# An antibody Fv against a glyoxalase superfamily protein

Our target was a Glyoxalase/Bleomycin resistance protein/Dioxygenase superfamily protein from Oxalobacteraceae.

Target sequence: MHAWLKPAIPKLASLNIERSVVFFEHLGFERVLVEPTVAMVSRGPVDIHFWLTSDASVPRATGCRVNVDDIEALYQEYLALDVVHPDDLLGDKAWGKREFSILDIDGNVLTFAAAIPAAA

Starting Fv, numbered sequentially along each chain: VH: EVHLLESGGNLVQPGGSLRLSCAASGFDFERHAMSWVRQAPGKGLEWVSGVKVIFGRTDYADAVKGRFTITRDNSKNTLYLQMNSLRAEDTAIYYCAKDEVLGLTLIMDSWGQGTLVTVSS VL: DIQMTQSPSSLSASVGDRVTITCQASQDIKTQLAWYQQKPGKAPELRIYDGSSLYTGVPSRFSGSGSGTDFTFTISSLQPEDIATYYCQQNYRPPYTFGPGTKVDIK

Predicted complex (target, then binder):
Amino acid sequence: MHAWLKPAIPKLASLNIERSVVFFEHLGFERVLVEPTVAMVSRGPVDIHFWLTSDASVPRATGCRVNVDDIEALYQEYLALDVVHPDDLLGDKAWGKREFSILDIDGNVLTFAAAIPAAA
Amino acid sequence: EVHLLESGGNLVQPGGSLRLSCAASGFDFERHAMSWVRQAPGKGLEWVSGVKVIFGRTDYADAVKGRFTITRDNSKNTLYLQMNSLRAEDTAIYYCAKDEVLGLTLIMDSWGQGTLVTVSS
Amino acid sequence: DIQMTQSPSSLSASVGDRVTITCQASQDIKTQLAWYQQKPGKAPELRIYDGSSLYTGVPSRFSGSGSGTDFTFTISSLQPEDIATYYCQQNYRPPYTFGPGTKVDIK
């Protein structure tokens, strides 16, 4: 008998809870819970939590990775919003994944990853 | 058809102020980043400022920081450039440009015809 | 800020000649470089994006290549309507700086 783990829920630092929630609503997330010092948002099966800090260096050091089915479609969506990290445009990376990253409003880096499609 | 029309260019004295407008049509204005680019007479192109879709985030060239303010009014499909503390070196044709998703990046793919700003005594 | 240079500053060539313009960035800009054509008295027009991709409707005699810091714009067979000034622009990080331009003329 063993316990099965479910997907992790990233906790990202925020300098302003409502502002982070609104930013993620532009990214297609829905607000689940919004409190003065914490919030939760979701898009499909992906949940993200925010916690309040006054230290601007903290969100610049926090981030997460998210697996994506149709990474090309997501890239086009987020590129149009101009949130794609200029150092990590969509591409096939040396570690065998197709990836890109975004920067959120406070500097958190979210990396989106998918398998590289097999040739025909 | 994308159409961008700049207006508000005029003759002003050094230290003066001027507000440029760019009327946009033929695309979903609120879903596109916008830019101002200028060109002094007989000189090259100089990127001046840009405004993003989310929260209207802005960037400026060093030469205009603190003096120019880019804004957008999505209800009027209009981009603005407020220019304060004008200097002779701000004399230029000012172009409005629309960004578009092309390949891996955003690129200015449509430009207006420009409006002339002259700063002289 | 990223500085952009172009070479040559001007050139004259005959109709049918191959024309090559280079652009250098002061730091690695990946492939995030665009080329614009500006005819006298007109607004600039996009020709190449992402370093080498041809914008829609642009004649196939135009091409771009390069990555990192060194980029090249080529007109394979110069035509009279190609008289213009050509600018590169990096779109990697703001401020999104232009090169100083290359004026192309017909002999």

Every structure and binding outcome here was predicted by computer rather than measured.

## Around the CDR3 loops

We began with heavy-chain L104→T and light-chain R93→K. Think of this pair as a large downgrade to predicted binding. In CDR-H3, L104 had rested against target Y75 and hydrogen-bonded to it through the backbone, while R93 in CDR-L3 had formed a salt bridge with target D87. The variant had no reliable placement. Either the smaller, more polar threonine or the loss of arginine's broad charged group could have been responsible.

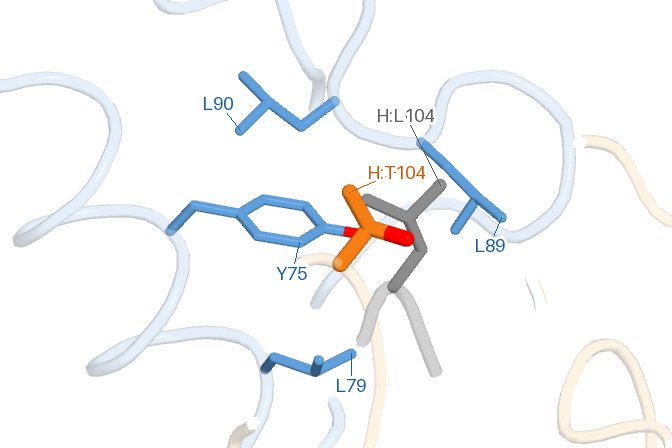
Heavy-chain L104→T, with the old side chain gray, the new one orange, and target Y75, L79, L89 and L90 blue. These views use one predicted model apiece and draw its polar contacts as dashes; the text counts only contacts that most of the models share.

Following heavy-chain D28→T and T105→S, the target was predicted to be bound far worse than by the incumbent, still our starting design. D28 in CDR-H1 had made no lasting contact, and T105 in CDR-H3 had only grazed target L79 and L89. Those contacts did not explain why the modelled complex became uncertain.

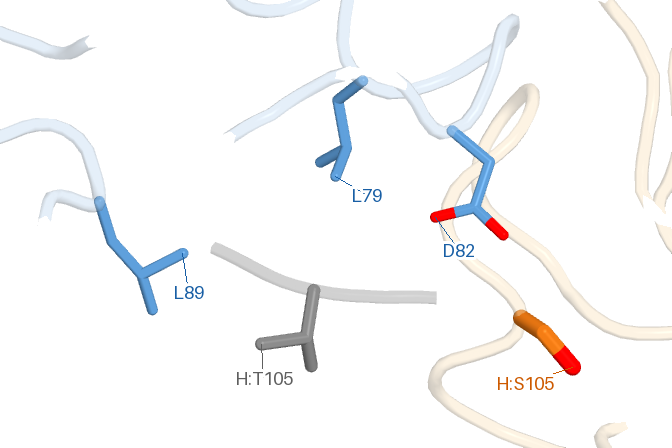
Heavy-chain T105→S, overlaid on the earlier pose, with target L79, D82 and L89.

## CDR-H2 and CDR-L3

The model said heavy-chain R57→L strengthened the interface. In CDR-H2, arginine had merely brushed target D82, V83 and I105, whereas leucine settled against I105, plausibly a better match for that nonpolar side chain. Nearby, heavy-chain K52 gained a hydrogen bond to the backbone of target D82, and heavy-chain I54 traded target L81 for V83. This variant became the incumbent.

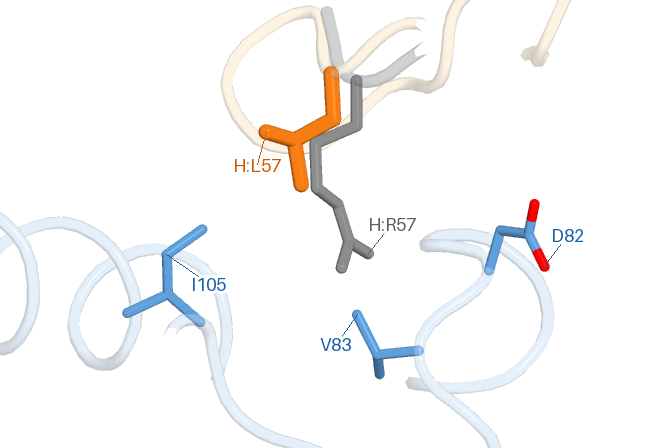
Heavy-chain R57→L with target D82, V83 and I105.

Predicted binding after heavy-chain I54→W was far worse than the incumbent's. Isoleucine had nestled among target F23, H26 and V83, and with tryptophan no convincing arrangement emerged. The double ring probably fitted that space poorly.

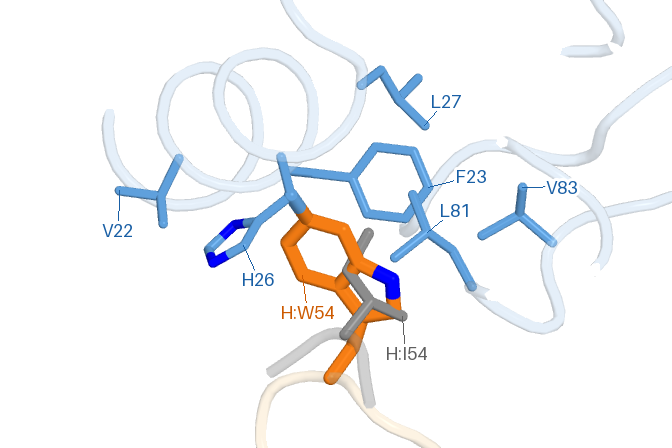
Heavy-chain I54→W with target V22, F23, H26, L27, L81 and V83.

Carrying light-chain Y92→D and R93→Y, the binder was expected to attach far less firmly. Y92 had lain against target P86 and hydrogen-bonded to D87, the salt-bridge partner of light-chain R93. The new contacts were uncertain, but consider the charges: removing a positive one and adding a negative one beside an aspartate may have turned attraction into repulsion.

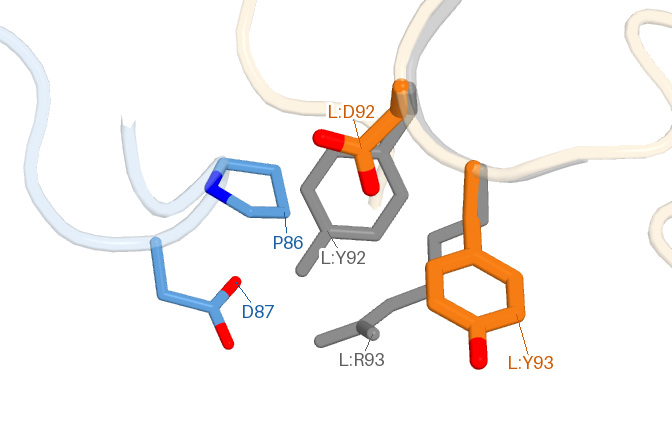
Light-chain Y92→D and R93→Y, overlaid on the earlier pose, with target P86 and D87.

Versus the incumbent, heavy-chain I54→H with F55→W bound far worse in the model. Both original residues had touched target F23, with F55 also reaching target R19, V22 and I105. The variant found no dependable position, perhaps because of added polarity at 54, added bulk at 55, or both.

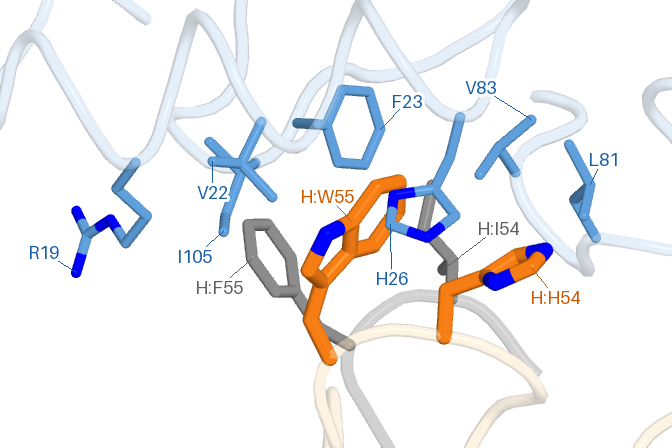
Heavy-chain I54→H and F55→W with target R19, V22, F23, H26, L81, V83 and I105.

Next came heavy-chain I54→M with L104→T, a steep downgrade to predicted binding. The originals had served separate patches, around target F23 and Y75, and neither replacement could be placed with confidence. Methionine kept the nonpolar character but lacked isoleucine's branching, while threonine offered less nonpolar surface than leucine. Either might have loosened the fit.

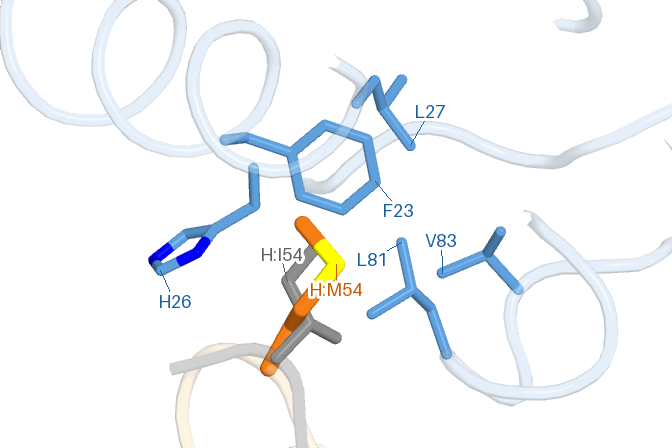
Heavy-chain I54→M with target F23, H26, L27, L81 and V83.

Following heavy-chain I54→F alone, the modelled hold on the target was far poorer than the incumbent's. No trustworthy contacts replaced isoleucine's with target F23, H26 and V83. As with tryptophan, hydrophobicity was apparently not enough, and the site seemed to prefer a compact, branched shape.

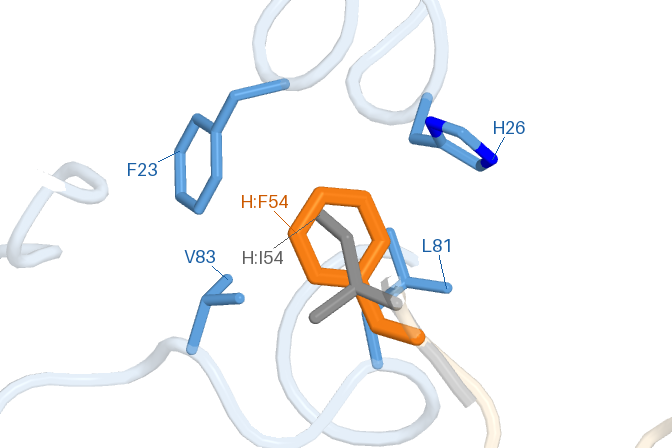
Heavy-chain I54→F with target F23, H26, L81 and V83.

## Around target D82 and P86

According to the model, heavy-chain K52→D with L106→F greatly weakened the interface. K52 had held target D82 through a salt bridge and a hydrogen bond, while L106 in CDR-H3 had leaned on target L79 and D82. No clear complex emerged. Repulsion between aspartates was one plausible cause, and crowding by the new ring another.

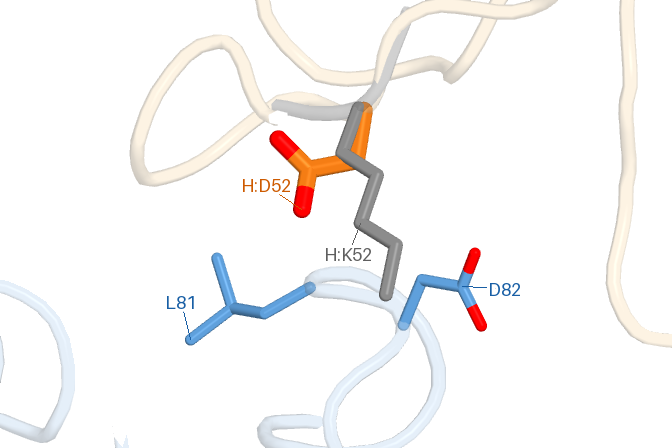
Heavy-chain K52→D, overlaid on the earlier pose, with target L81 and D82.

Computed binding after light-chain Y92→W fell far below the incumbent's. Tyrosine's contacts with target P86 and D87 gave way to an uncertain placement. Tryptophan both removed the hydroxyl and enlarged the ring system, which may have been too bulky beside this target loop.

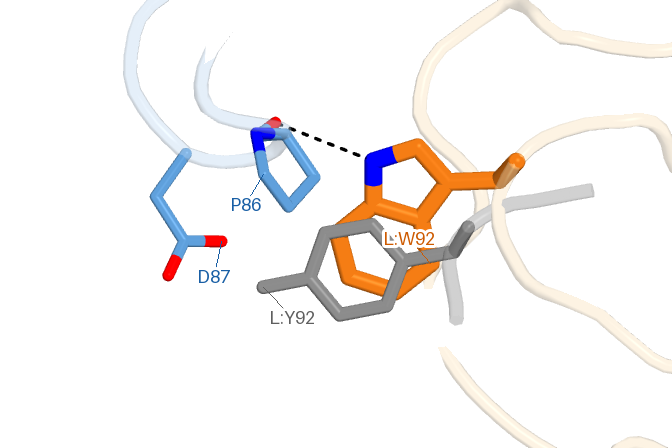
Light-chain Y92→W with target P86 and D87.

With heavy-chain L104→F and L106→D, the binder was predicted to hold on much less firmly. These leucines had covered target Y75, L79 and D82, and without them the model could not settle on a complex. Aspartate probably suited neither nonpolar L79 nor acidic D82, although the phenylalanine could also have contributed.

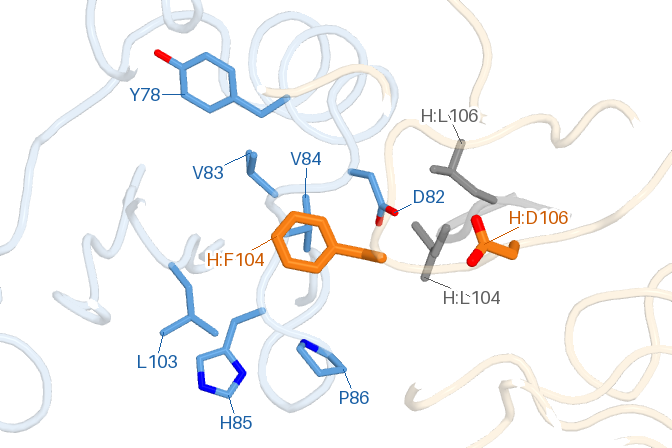
Heavy-chain L104→F and L106→D, overlaid on the earlier pose, with target Y78, D82 through P86, and L103.

## The F23 helix and the P86 loop

Against the incumbent, heavy-chain I54→Y with light-chain Y92→I was computed to bind far worse. The old contacts, around target F23 and P86 respectively, had no reliable successors. Another ring at 54 was a reasonable suspect, so this variant told us little about isoleucine at 92.

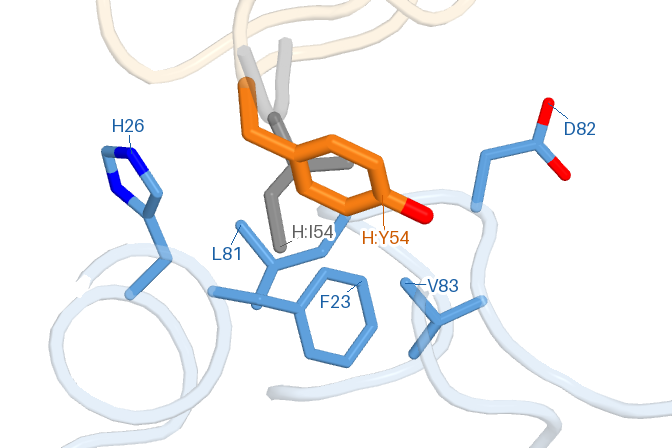
Heavy-chain I54→Y with target F23, H26, L81, D82 and V83.

Then came heavy-chain F55→M with light-chain Y92→L. Think of these as a large upgrade to predicted binding. Methionine kept target R19, V22 and F23 but let go of I105. Leucine kept target P86, gave up the hydrogen bond to D87 and reached L89.

Elsewhere, heavy-chain I54 regained target L81, the heavy-chain G103 backbone hydrogen-bonded to target Q76, and light-chain K30 met target L89. The heavy-chain K52 salt bridge and L104 backbone hydrogen bond disappeared. Replacing rigid rings with more adaptable nonpolar side chains may have let the Fv seat better, though neither mutation could claim the credit alone. Both entered the incumbent.

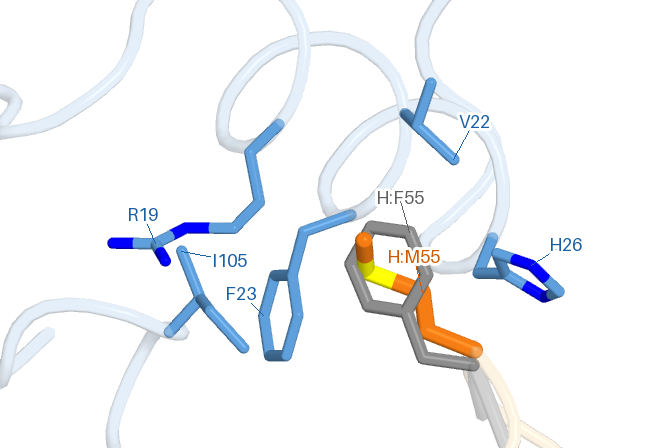
Heavy-chain F55→M with target R19, V22, F23, H26 and I105.

## Along the target helix from Y75 to L81

The model said heavy-chain L106→F sharply weakened this incumbent's interface. Leucine had fitted against target L79 and D82, while the phenylalanine variant had no credible placement, possibly for lack of room. That also meant we could not pin the earlier paired loss on heavy-chain K52→D.

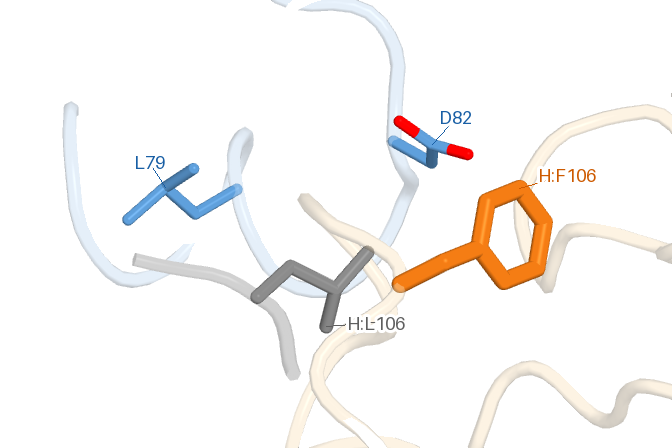
Heavy-chain L106→F, overlaid on the earlier pose, with target L79 and D82.

Predicted binding after heavy-chain V53→P and D99→H was better than the incumbent's. Proline touched target L81 as valine had, and position 99 in CDR-H3 had no stable target contact before or after. Heavy-chain K52 recovered its salt bridge with target D82, while heavy-chain I54 lost target L81 and light-chain K30 lost target L89. Proline may have stiffened CDR-H2, or removing a negative charge may have helped indirectly. Both mutations were carried forward.

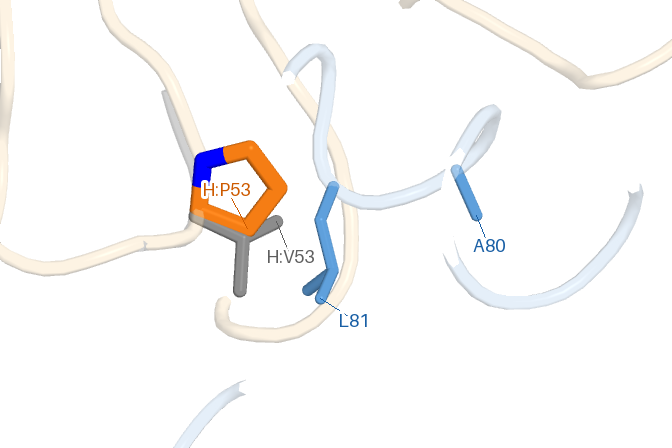
Heavy-chain V53→P with target A80 and L81.

Carrying heavy-chain G103→D, the binder was expected to attach less firmly than the incumbent. Glycine's backbone hydrogen bond to target Q76 vanished, and aspartate found no steady partner, although heavy-chain L104 picked up target E72 and Q76. Glycine may have allowed a loop shape that aspartate disfavored, and it stayed.

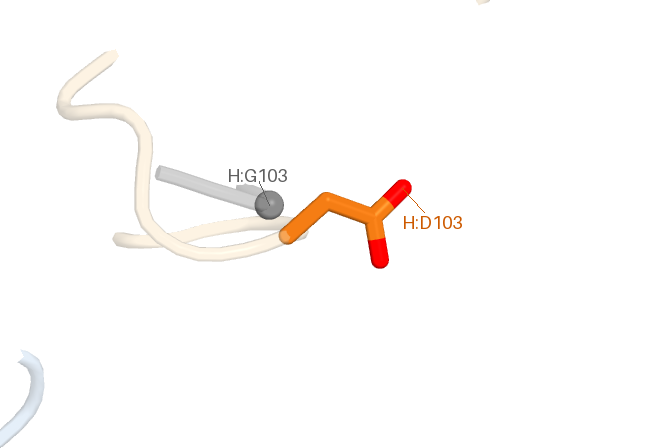
Heavy-chain G103→D, with no target residue near enough to draw.

## The whole interface

The best design overall carried heavy-chain V53→P, F55→M, R57→L and D99→H with light-chain Y92→L, and was predicted to bind far better than the start.

Its sequence: VH: EVHLLESGGNLVQPGGSLRLSCAASGFDFERHAMSWVRQAPGKGLEWVSGVKPIMGLTDYADAVKGRFTITRDNSKNTLYLQMNSLRAEDTAIYYCAKHEVLGLTLIMDSWGQGTLVTVSS VL: DIQMTQSPSSLSASVGDRVTITCQASQDIKTQLAWYQQKPGKAPELRIYDGSSLYTGVPSRFSGSGSGTDFTFTISSLQPEDIATYYCQQNLRPPYTFGPGTKVDIK

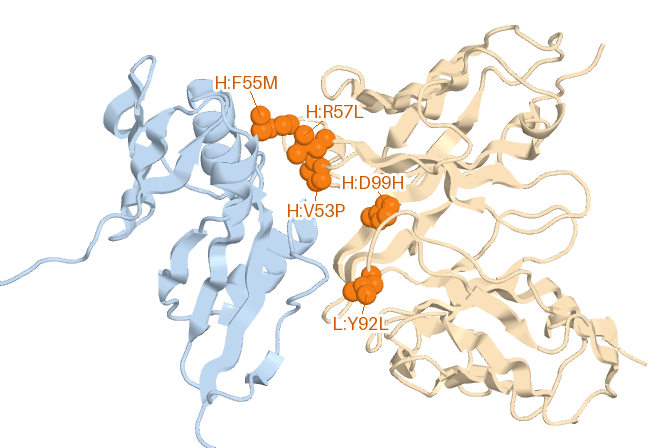
The final complex, with the target pale blue, the binder pale orange and side chains that differ from the start as orange spheres.

So what did this target want? The predictions favored a nonpolar, nonaromatic CDR-H2 face. Heavy-chain I54, M55 and L57 gathered around target F23, the latter two also touching target I105 in the final complex, and heavy-chain P53 met target L81. In CDR-H3, they favored V101, L104 and L106 against target Y75, L79 and A80, with glycine at 103 for the backbone bond to target Q76.

Light-chain L92 covered target P86 and L89, with light-chain Q32 also on L89. Positive charges at heavy-chain K52 and light-chain R93 paired with target D82 and D87, though neither was mutated alone.

The clearest things to avoid were large rings at heavy-chain 54, phenylalanine at heavy-chain 106, tryptophan at light-chain 92 and, less severely, aspartate at heavy-chain 103. Acidic residues facing the target's aspartates also looked unfavorable, but only in paired mutations. Overall, the predictions favored medium-sized nonpolar side chains, flanked by positive charges.